Editing an antibody Fv against a bacterial transcriptional regulator

The target is a bacterial transcriptional regulator, or possibly one domain of it: MALTSDFKKTIRDRAQNDKSFRQALLIEAVSELLADNLDVAKSLLRDYINATIAFEPLAKKIHKNSKSLQRMFSKSGNPTAESLFSVISVLQEAEGIKLTVSVAH

The starting Fv, with each chain numbered sequentially: VH: EVQLVESGGGLVQPGGSLRLSCEASEIPLRLQVMNWVRQAPGKGLEWVSIIWPGDSTNYADSVKGRFTISRDNSKNTMYLQMNSLRAEDTAVYYCARTRFVTQRMFWGQGTLVTVSS VL: QSVLTQPPSVSAAPGQKVTISCSGSSSNIGRYPVSWYQQLPGTAPKLLIYDNNKRASGIPDRFSGSKSGTSATLGITGLQTGDEADYYCGTADDNFKKTVFGGGTKLTVL

All structures and binding effects here are model predictions, so experiments might show something different.

1. Light-chain R31, in CDR-L1, hydrogen-bonds to the target's T10. I'm curious: does R31I leave the target bound more firmly than the starting design does? Yes, more firmly in the prediction, and this becomes the baseline. I31 gives up the hydrogen bond and rests against the target's D6. A compact, nonpolar side chain may settle onto this helix more easily than a long, flexible one.

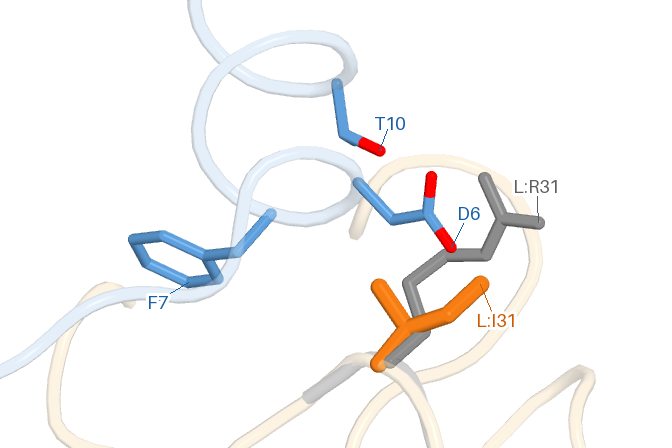
Light-chain R31I beside the target's D6, F7 and T10, with the old side chain gray, the new one orange and the target's residues blue. These views use one predicted model apiece and draw its polar contacts as dashes; the text counts only contacts that most of the models share.

2. Is binding lost with heavy-chain G54S + N58A + light-chain I31R? In CDR-H2, the G54 backbone hydrogen-bonds to the target's S20 and N58 grazes its R14, while light-chain I31 meets its D6. Yes, predicted binding declines, so the baseline stays. S54 adds hydrogen bonds to the target's S20, A58 makes no lasting contact, and heavy-chain W52 loses the target's R14. Undoing step 1 plausibly contributes, though the three edits cannot be separated.

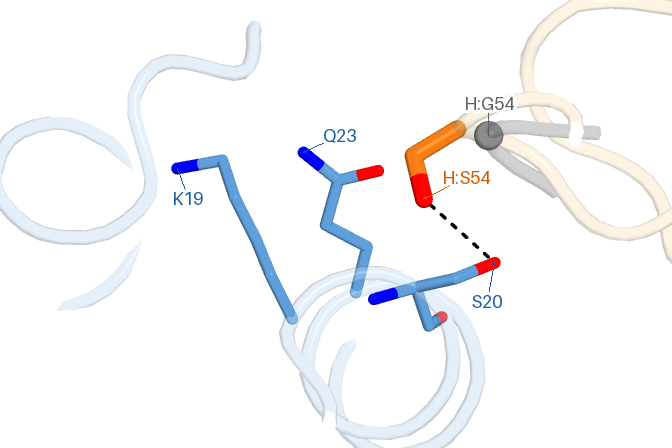
Heavy-chain G54S with the target's K19, S20 and Q23.

3. Heavy-chain V33, in CDR-H1, only brushes the target's A24. Would ordering V33I give me a better binder? No, the model expects an equivalent one, and the baseline keeps valine. I33 sits more snugly against that alanine, but one extra carbon probably buries too little surface to matter.

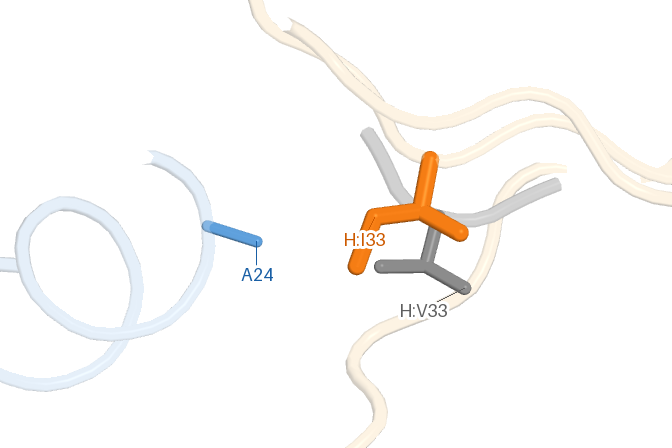
Heavy-chain V33I next to the target's A24.

4. True or false: replacing the light touch of heavy-chain N58 on the target's R14, through N58W, would outperform the baseline. False, the two are predicted to tie, and the edit is dropped. W58 lies against that arginine, a common partner for aromatic rings, but heavy-chain G54 loses its hydrogen bond to the target's S20. Gain and loss may cancel.

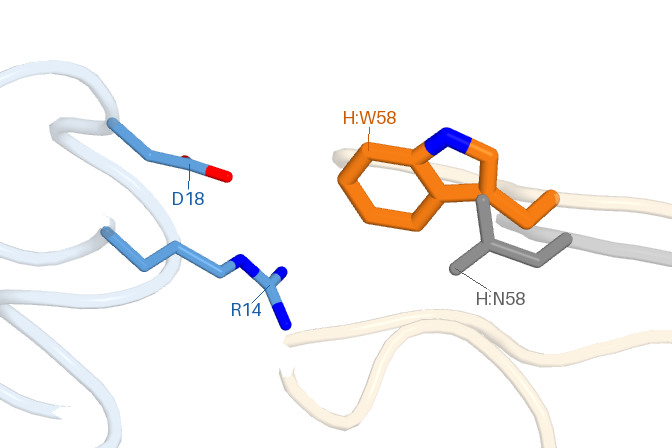
Heavy-chain N58W with the target's R14 and D18.

5. Heavy-chain W52, in CDR-H2, spans the target's R14, F21 and A24. Does W52E hold the target more firmly than the baseline? No, less firmly according to the model, so tryptophan stays. E52 forms a salt bridge with the target's R14 but also lies near its negatively charged D18. Repulsion and the loss of a broad nonpolar surface likely outweigh the new charge pair.

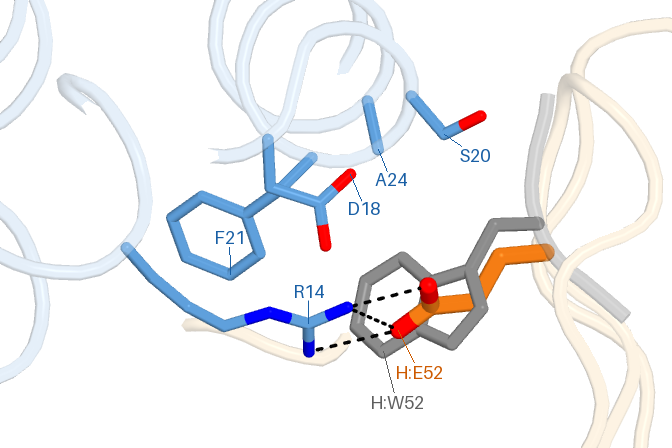
Heavy-chain W52E among the target's R14, D18, S20, F21 and A24.

6. Is binding lost with heavy-chain F100Y, in CDR-H3, where the phenylalanine nestles among the target's F21, A24, L25 and E28? Yes, computed binding declines, and the edit is set aside. Y100 hydrogen-bonds to the backbone of the target's F21 and L25 but no longer fits closely against its L25 and E28. This largely nonpolar site seems to accommodate a hydroxyl only by shifting the ring.

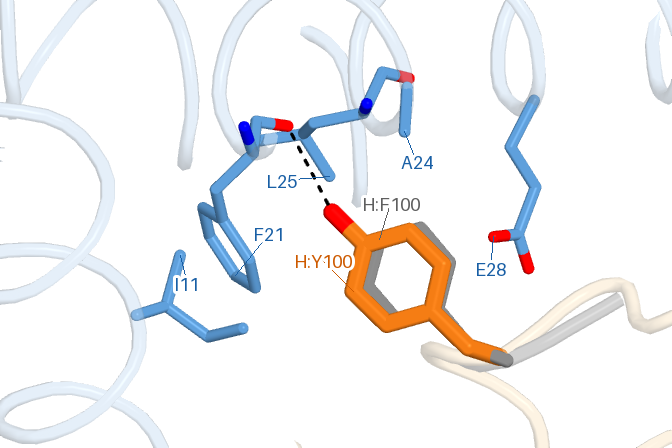
Heavy-chain F100Y among the target's I11, F21, A24, L25 and E28.

7. In CDR-H3, heavy-chain T102 skims the target's M1, E28 and E32, and heavy-chain R104 forms a salt bridge with that E32. Would ordering T102F + R104K give me a better binder? Yes, a better one by prediction, and both edits join the baseline. F102 presses against the target's E32 and V40, while K104 has no stable contact. The ring's added surface may more than repay the lost salt bridge, though this step alone cannot divide the credit.

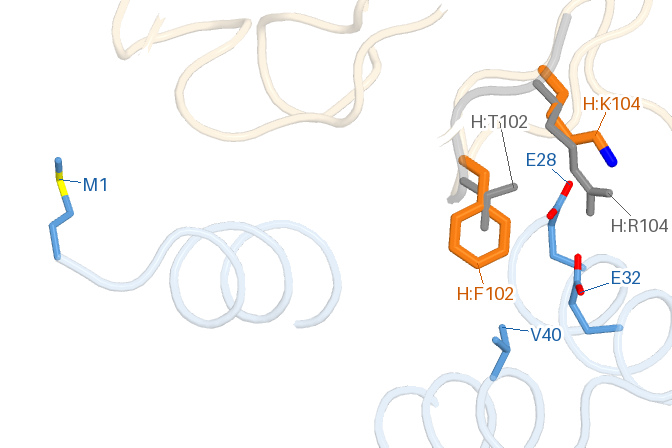
Heavy-chain T102F + R104K with the target's M1, E28, E32 and V40.

8. True or false: heavy-chain L31T + V33L + F100K would outperform the baseline. L31, in CDR-H1, leans on the target's I27, V33 grazes its A24, and F100 fills the site by its F21 and L25. False, the variant is predicted to underperform by a wide margin and is discarded. T31 and L33 hardly reach the target, and K100 keeps only a backbone hydrogen bond to the target's E28. Putting a charge in place of a well-enclosed ring is a likely cause, although the other edits may share the blame.

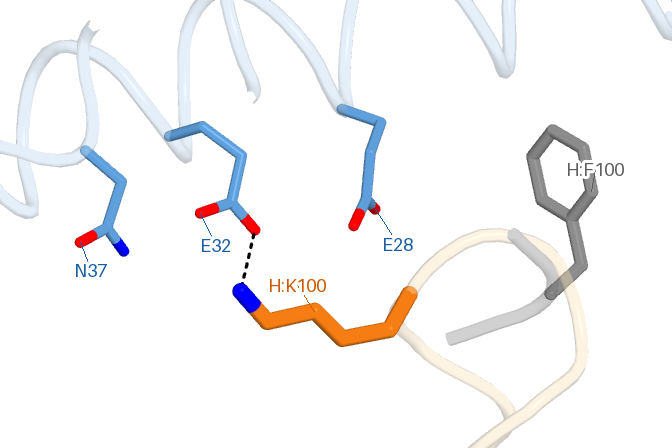
Heavy-chain F100K with the target's E28, E32 and N37, the old binder overlaid on the new pose.

9. Heavy-chain S56, in CDR-H2, hydrogen-bonds through its backbone to the target's S20. I wonder, does S56K leave the target bound more firmly? No, about as firmly in the model, so the baseline is unchanged. K56 lies along the target's D18 and S20 and forms a salt bridge with the aspartate. Such a pair may gain little, because both charges already interact well with water.

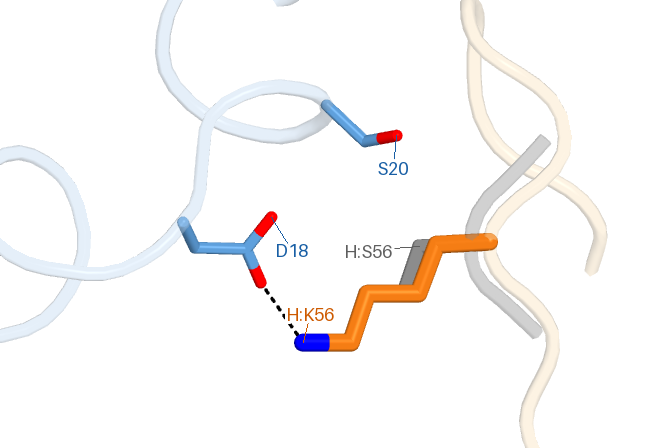
Heavy-chain S56K beside the target's D18 and S20.

10. Is binding lost with light-chain G30K + Y32R, in CDR-L1? G30 has no regular partner, whereas Y32 covers the target's F7 and T10. Yes, binding is expected to decline, and neither edit is kept. K30 finds no partner either, and R32 only hydrogen-bonds to the target's T10. Light-chain P33 and F96 also lose the target's F7 and I11, respectively, suggesting that the pair loosens a shared nonpolar patch.

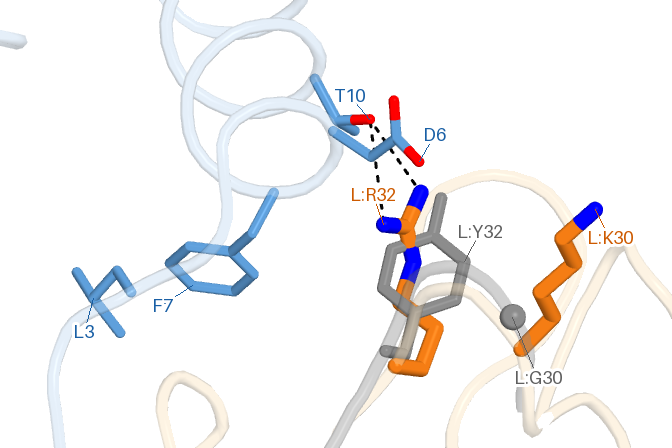
Light-chain G30K + Y32R with the target's L3, D6, F7 and T10.

11. Heavy-chain D55, in CDR-H2, makes only glancing contact with the target's S20. Would ordering D55G give me a better binder? No, an equivalent one as modelled, and aspartate remains. G55 gains a backbone hydrogen bond to that serine, but the tie suggests that neither this bond nor the old side chain contributes much.

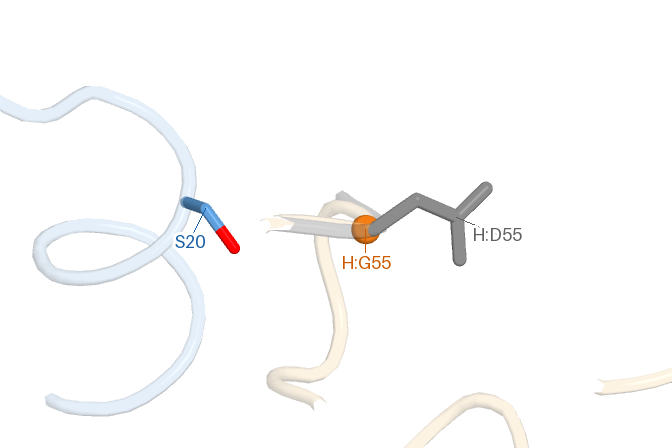
Heavy-chain D55G next to the target's S20.

12. True or false: heavy-chain L31V + F100L would outperform the baseline, where L31 meets the target's I27 and F100 its F21, A24, L25 and E28. False, the prediction falls far short, so the baseline stands. V31 still reaches the target's I27, but L100 retains only its E28. Although two edits are involved, this suggests that position 100 needs a ring's size and shape as well as nonpolar character.

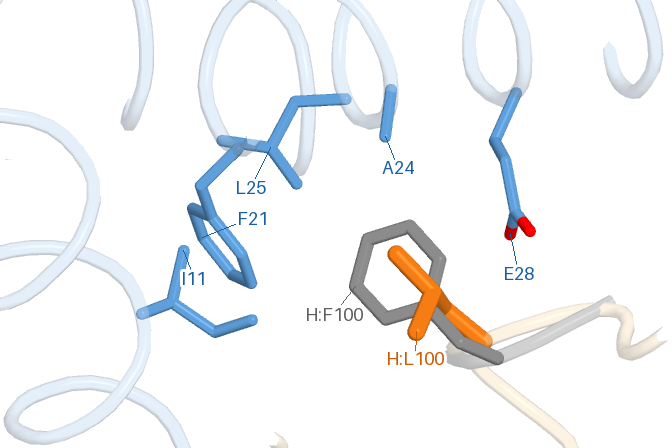
Heavy-chain F100L among the target's I11, F21, A24, L25 and E28.

13. Heavy-chain F102 rests on the target's E32 and V40. Does F102V leave the target bound more firmly? No, the computed hold is weaker, and phenylalanine stays. V102 only skims the surface, much as threonine did, and heavy-chain R99 loses its salt bridge to the target's E28. This single edit supports the idea that the large ring helped in step 7.

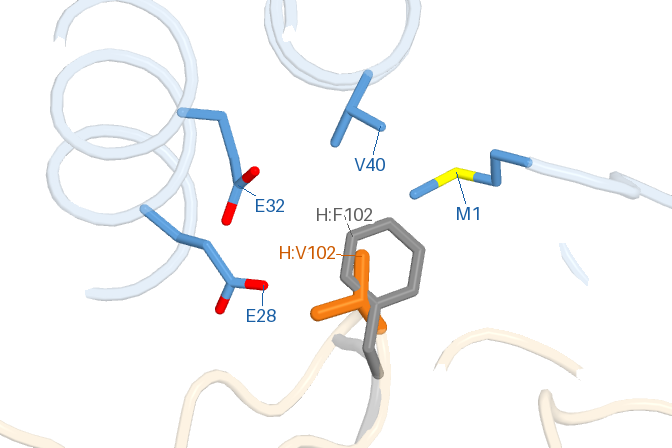
Heavy-chain F102V with the target's M1, E28, E32 and V40.

14. The backbone of heavy-chain G54 hydrogen-bonds to the target's S20 and Q23, and light-chain F96, in CDR-L3, sits among its F7, T10, I11 and F21. Is binding lost with heavy-chain G54I + light-chain F96N? Yes, predicted binding declines sharply, and both are rejected. The model cannot place this variant reliably, so its contacts are unknown. Isoleucine might crowd the loop, or asparagine might leave the nonpolar patch unfilled.

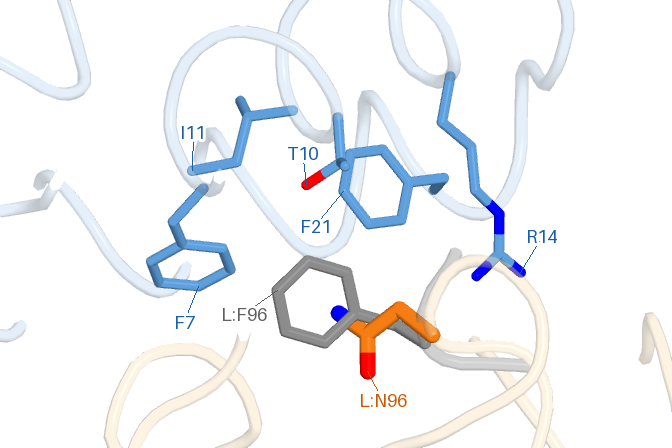
Light-chain F96N with the target's F7, T10, I11, R14 and F21.

15. Would ordering heavy-chain F100R + F102I + light-chain N95P give me a better binder? The two rings occupy the target's F21 and V40 sites, while N95, in CDR-L3, touches its T10 and hydrogen-bonds through the backbone to its R14. No, a far worse binder is predicted, and the baseline holds. The pose is too uncertain to read contacts from. Losing both rings would be costly judging by earlier steps, and proline may also distort its loop.

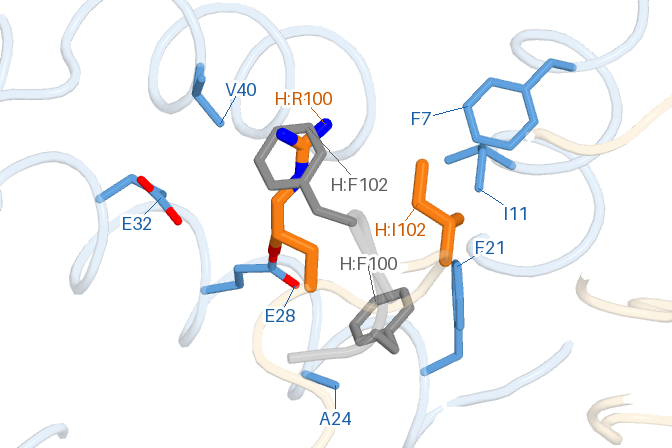
Heavy-chain F100R + F102I with the target's F7, I11, F21, A24, E28, E32 and V40.

16. True or false: heavy-chain L31Q + S56K + light-chain N95G would outperform the baseline. L31 contacts the target's I27, S56 its S20, and N95 its T10 and R14. True, the model expects it to, and all three enter the baseline. Q31 stays against the target's I27 and adds hydrogen bonds to the side chain and backbone of its T100. K56 pairs with the target's D18, and G95 keeps the backbone bond to its R14. Since S56K alone tied, the gain probably involves the other edits. Glutamine's reach and polar tip offer a plausible but unproven explanation.

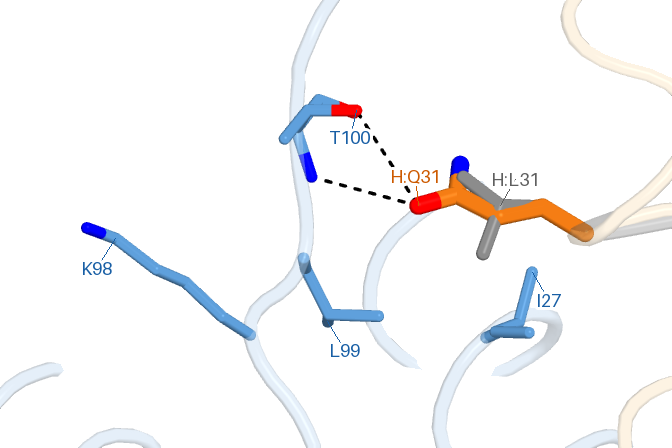
Heavy-chain L31Q with the target's I27, K98, L99 and T100.

17. In CDR-H2, heavy-chain P53 lies against the target's A24 and I27, and K56 forms a salt bridge with its D18. Does P53L + K56R bind the target more firmly? No, less firmly by prediction, so neither is adopted. L53 additionally touches the target's Q23 and R56 keeps the salt bridge, but heavy-chain G54 loses its hydrogen bonds to the target's S20 and Q23, and heavy-chain W52 loses its hold on the target's R14. Proline's rigidity may help keep this loop aligned.

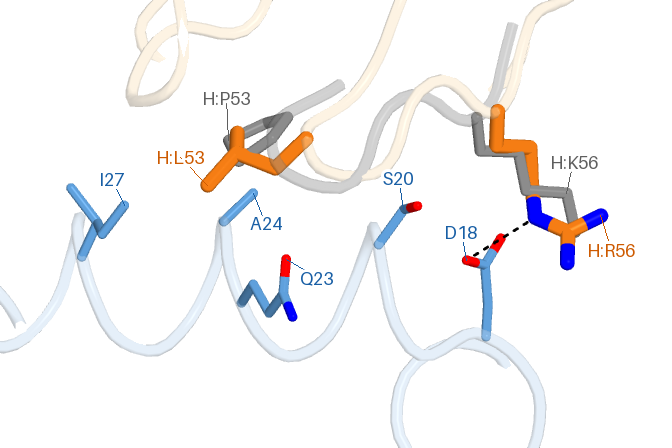
Heavy-chain P53L + K56R with the target's D18, S20, Q23, A24 and I27.

18. Is binding lost with heavy-chain E26T + D55F? E26, in CDR-H1, engages the target's S102, A104 and H105, while D55 grazes its S20. Yes, modelled binding declines, and the baseline is retained. T26 keeps only the backbone bond to the target's S102, F55 gains no real contact, and heavy-chain W52 again loses the target's R14. Threonine may be too short to reach the end of the target chain, though either edit could be responsible.

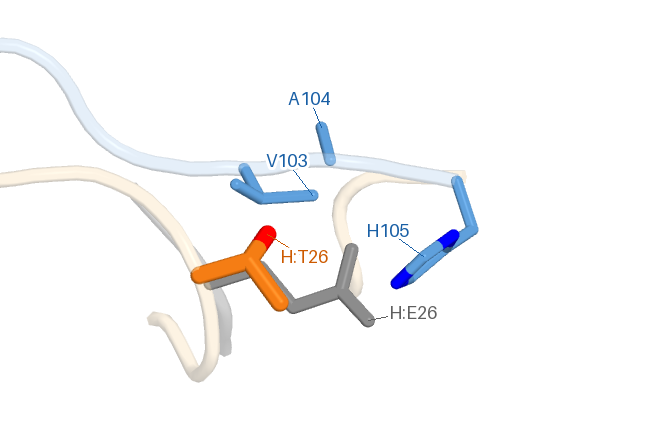
Heavy-chain E26T with the target's V103, A104 and H105.

The best design is the baseline from step 16, which carries heavy-chain L31Q + S56K + T102F + R104K and light-chain R31I + N95G. It is predicted to bind far better than the start, with a confidently modelled interface.

Its sequence is: VH: EVQLVESGGGLVQPGGSLRLSCEASEIPLRQQVMNWVRQAPGKGLEWVSIIWPGDKTNYADSVKGRFTISRDNSKNTMYLQMNSLRAEDTAVYYCARTRFVFQKMFWGQGTLVTVSS VL: QSVLTQPPSVSAAPGQKVTISCSGSSSNIGIYPVSWYQQLPGTAPKLLIYDNNKRASGIPDRFSGSKSGTSATLGITGLQTGDEADYYCGTADDGFKKTVFGGGTKLTVL

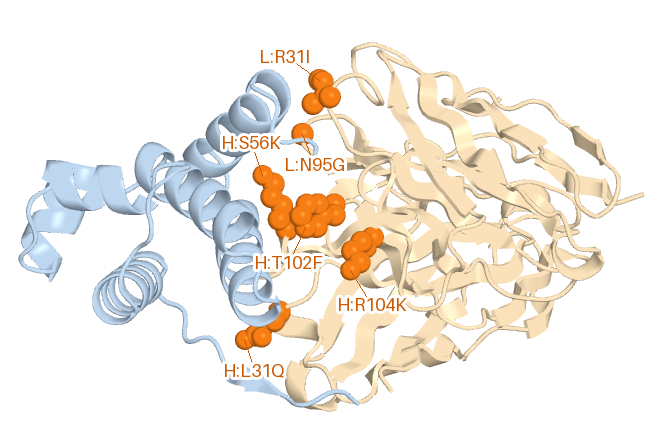
The final complex, with the target pale blue, the binder pale orange and the side chains that differ from the start as orange spheres.

What does this target want from a binder? The predictions favor aromatic rings against its helices: heavy-chain F100 by the target's F21, A24 and L25, heavy-chain W52 across its R14 and F21, and heavy-chain F102 by its E32 and V40. Light-chain Y32 and F96 appear to do similar work around the target's F7, T10 and I11, though they were changed only alongside other edits. Nonpolar isoleucine is favored over arginine at light-chain 31.

Around that core, with less certainty, the predictions favor heavy-chain Q31 reaching the target's T100, heavy-chain E26 reaching its last residues, and heavy-chain P53 and G54 keeping the CDR-H2 backbone near its S20 and Q23. Heavy-chain positions 33, 55, 56 and 58 tolerate the single edits tried without predicted gain. The changes to avoid are those that shrink the central rings or make them polar or charged, even when a new hydrogen bond or salt bridge comes in exchange.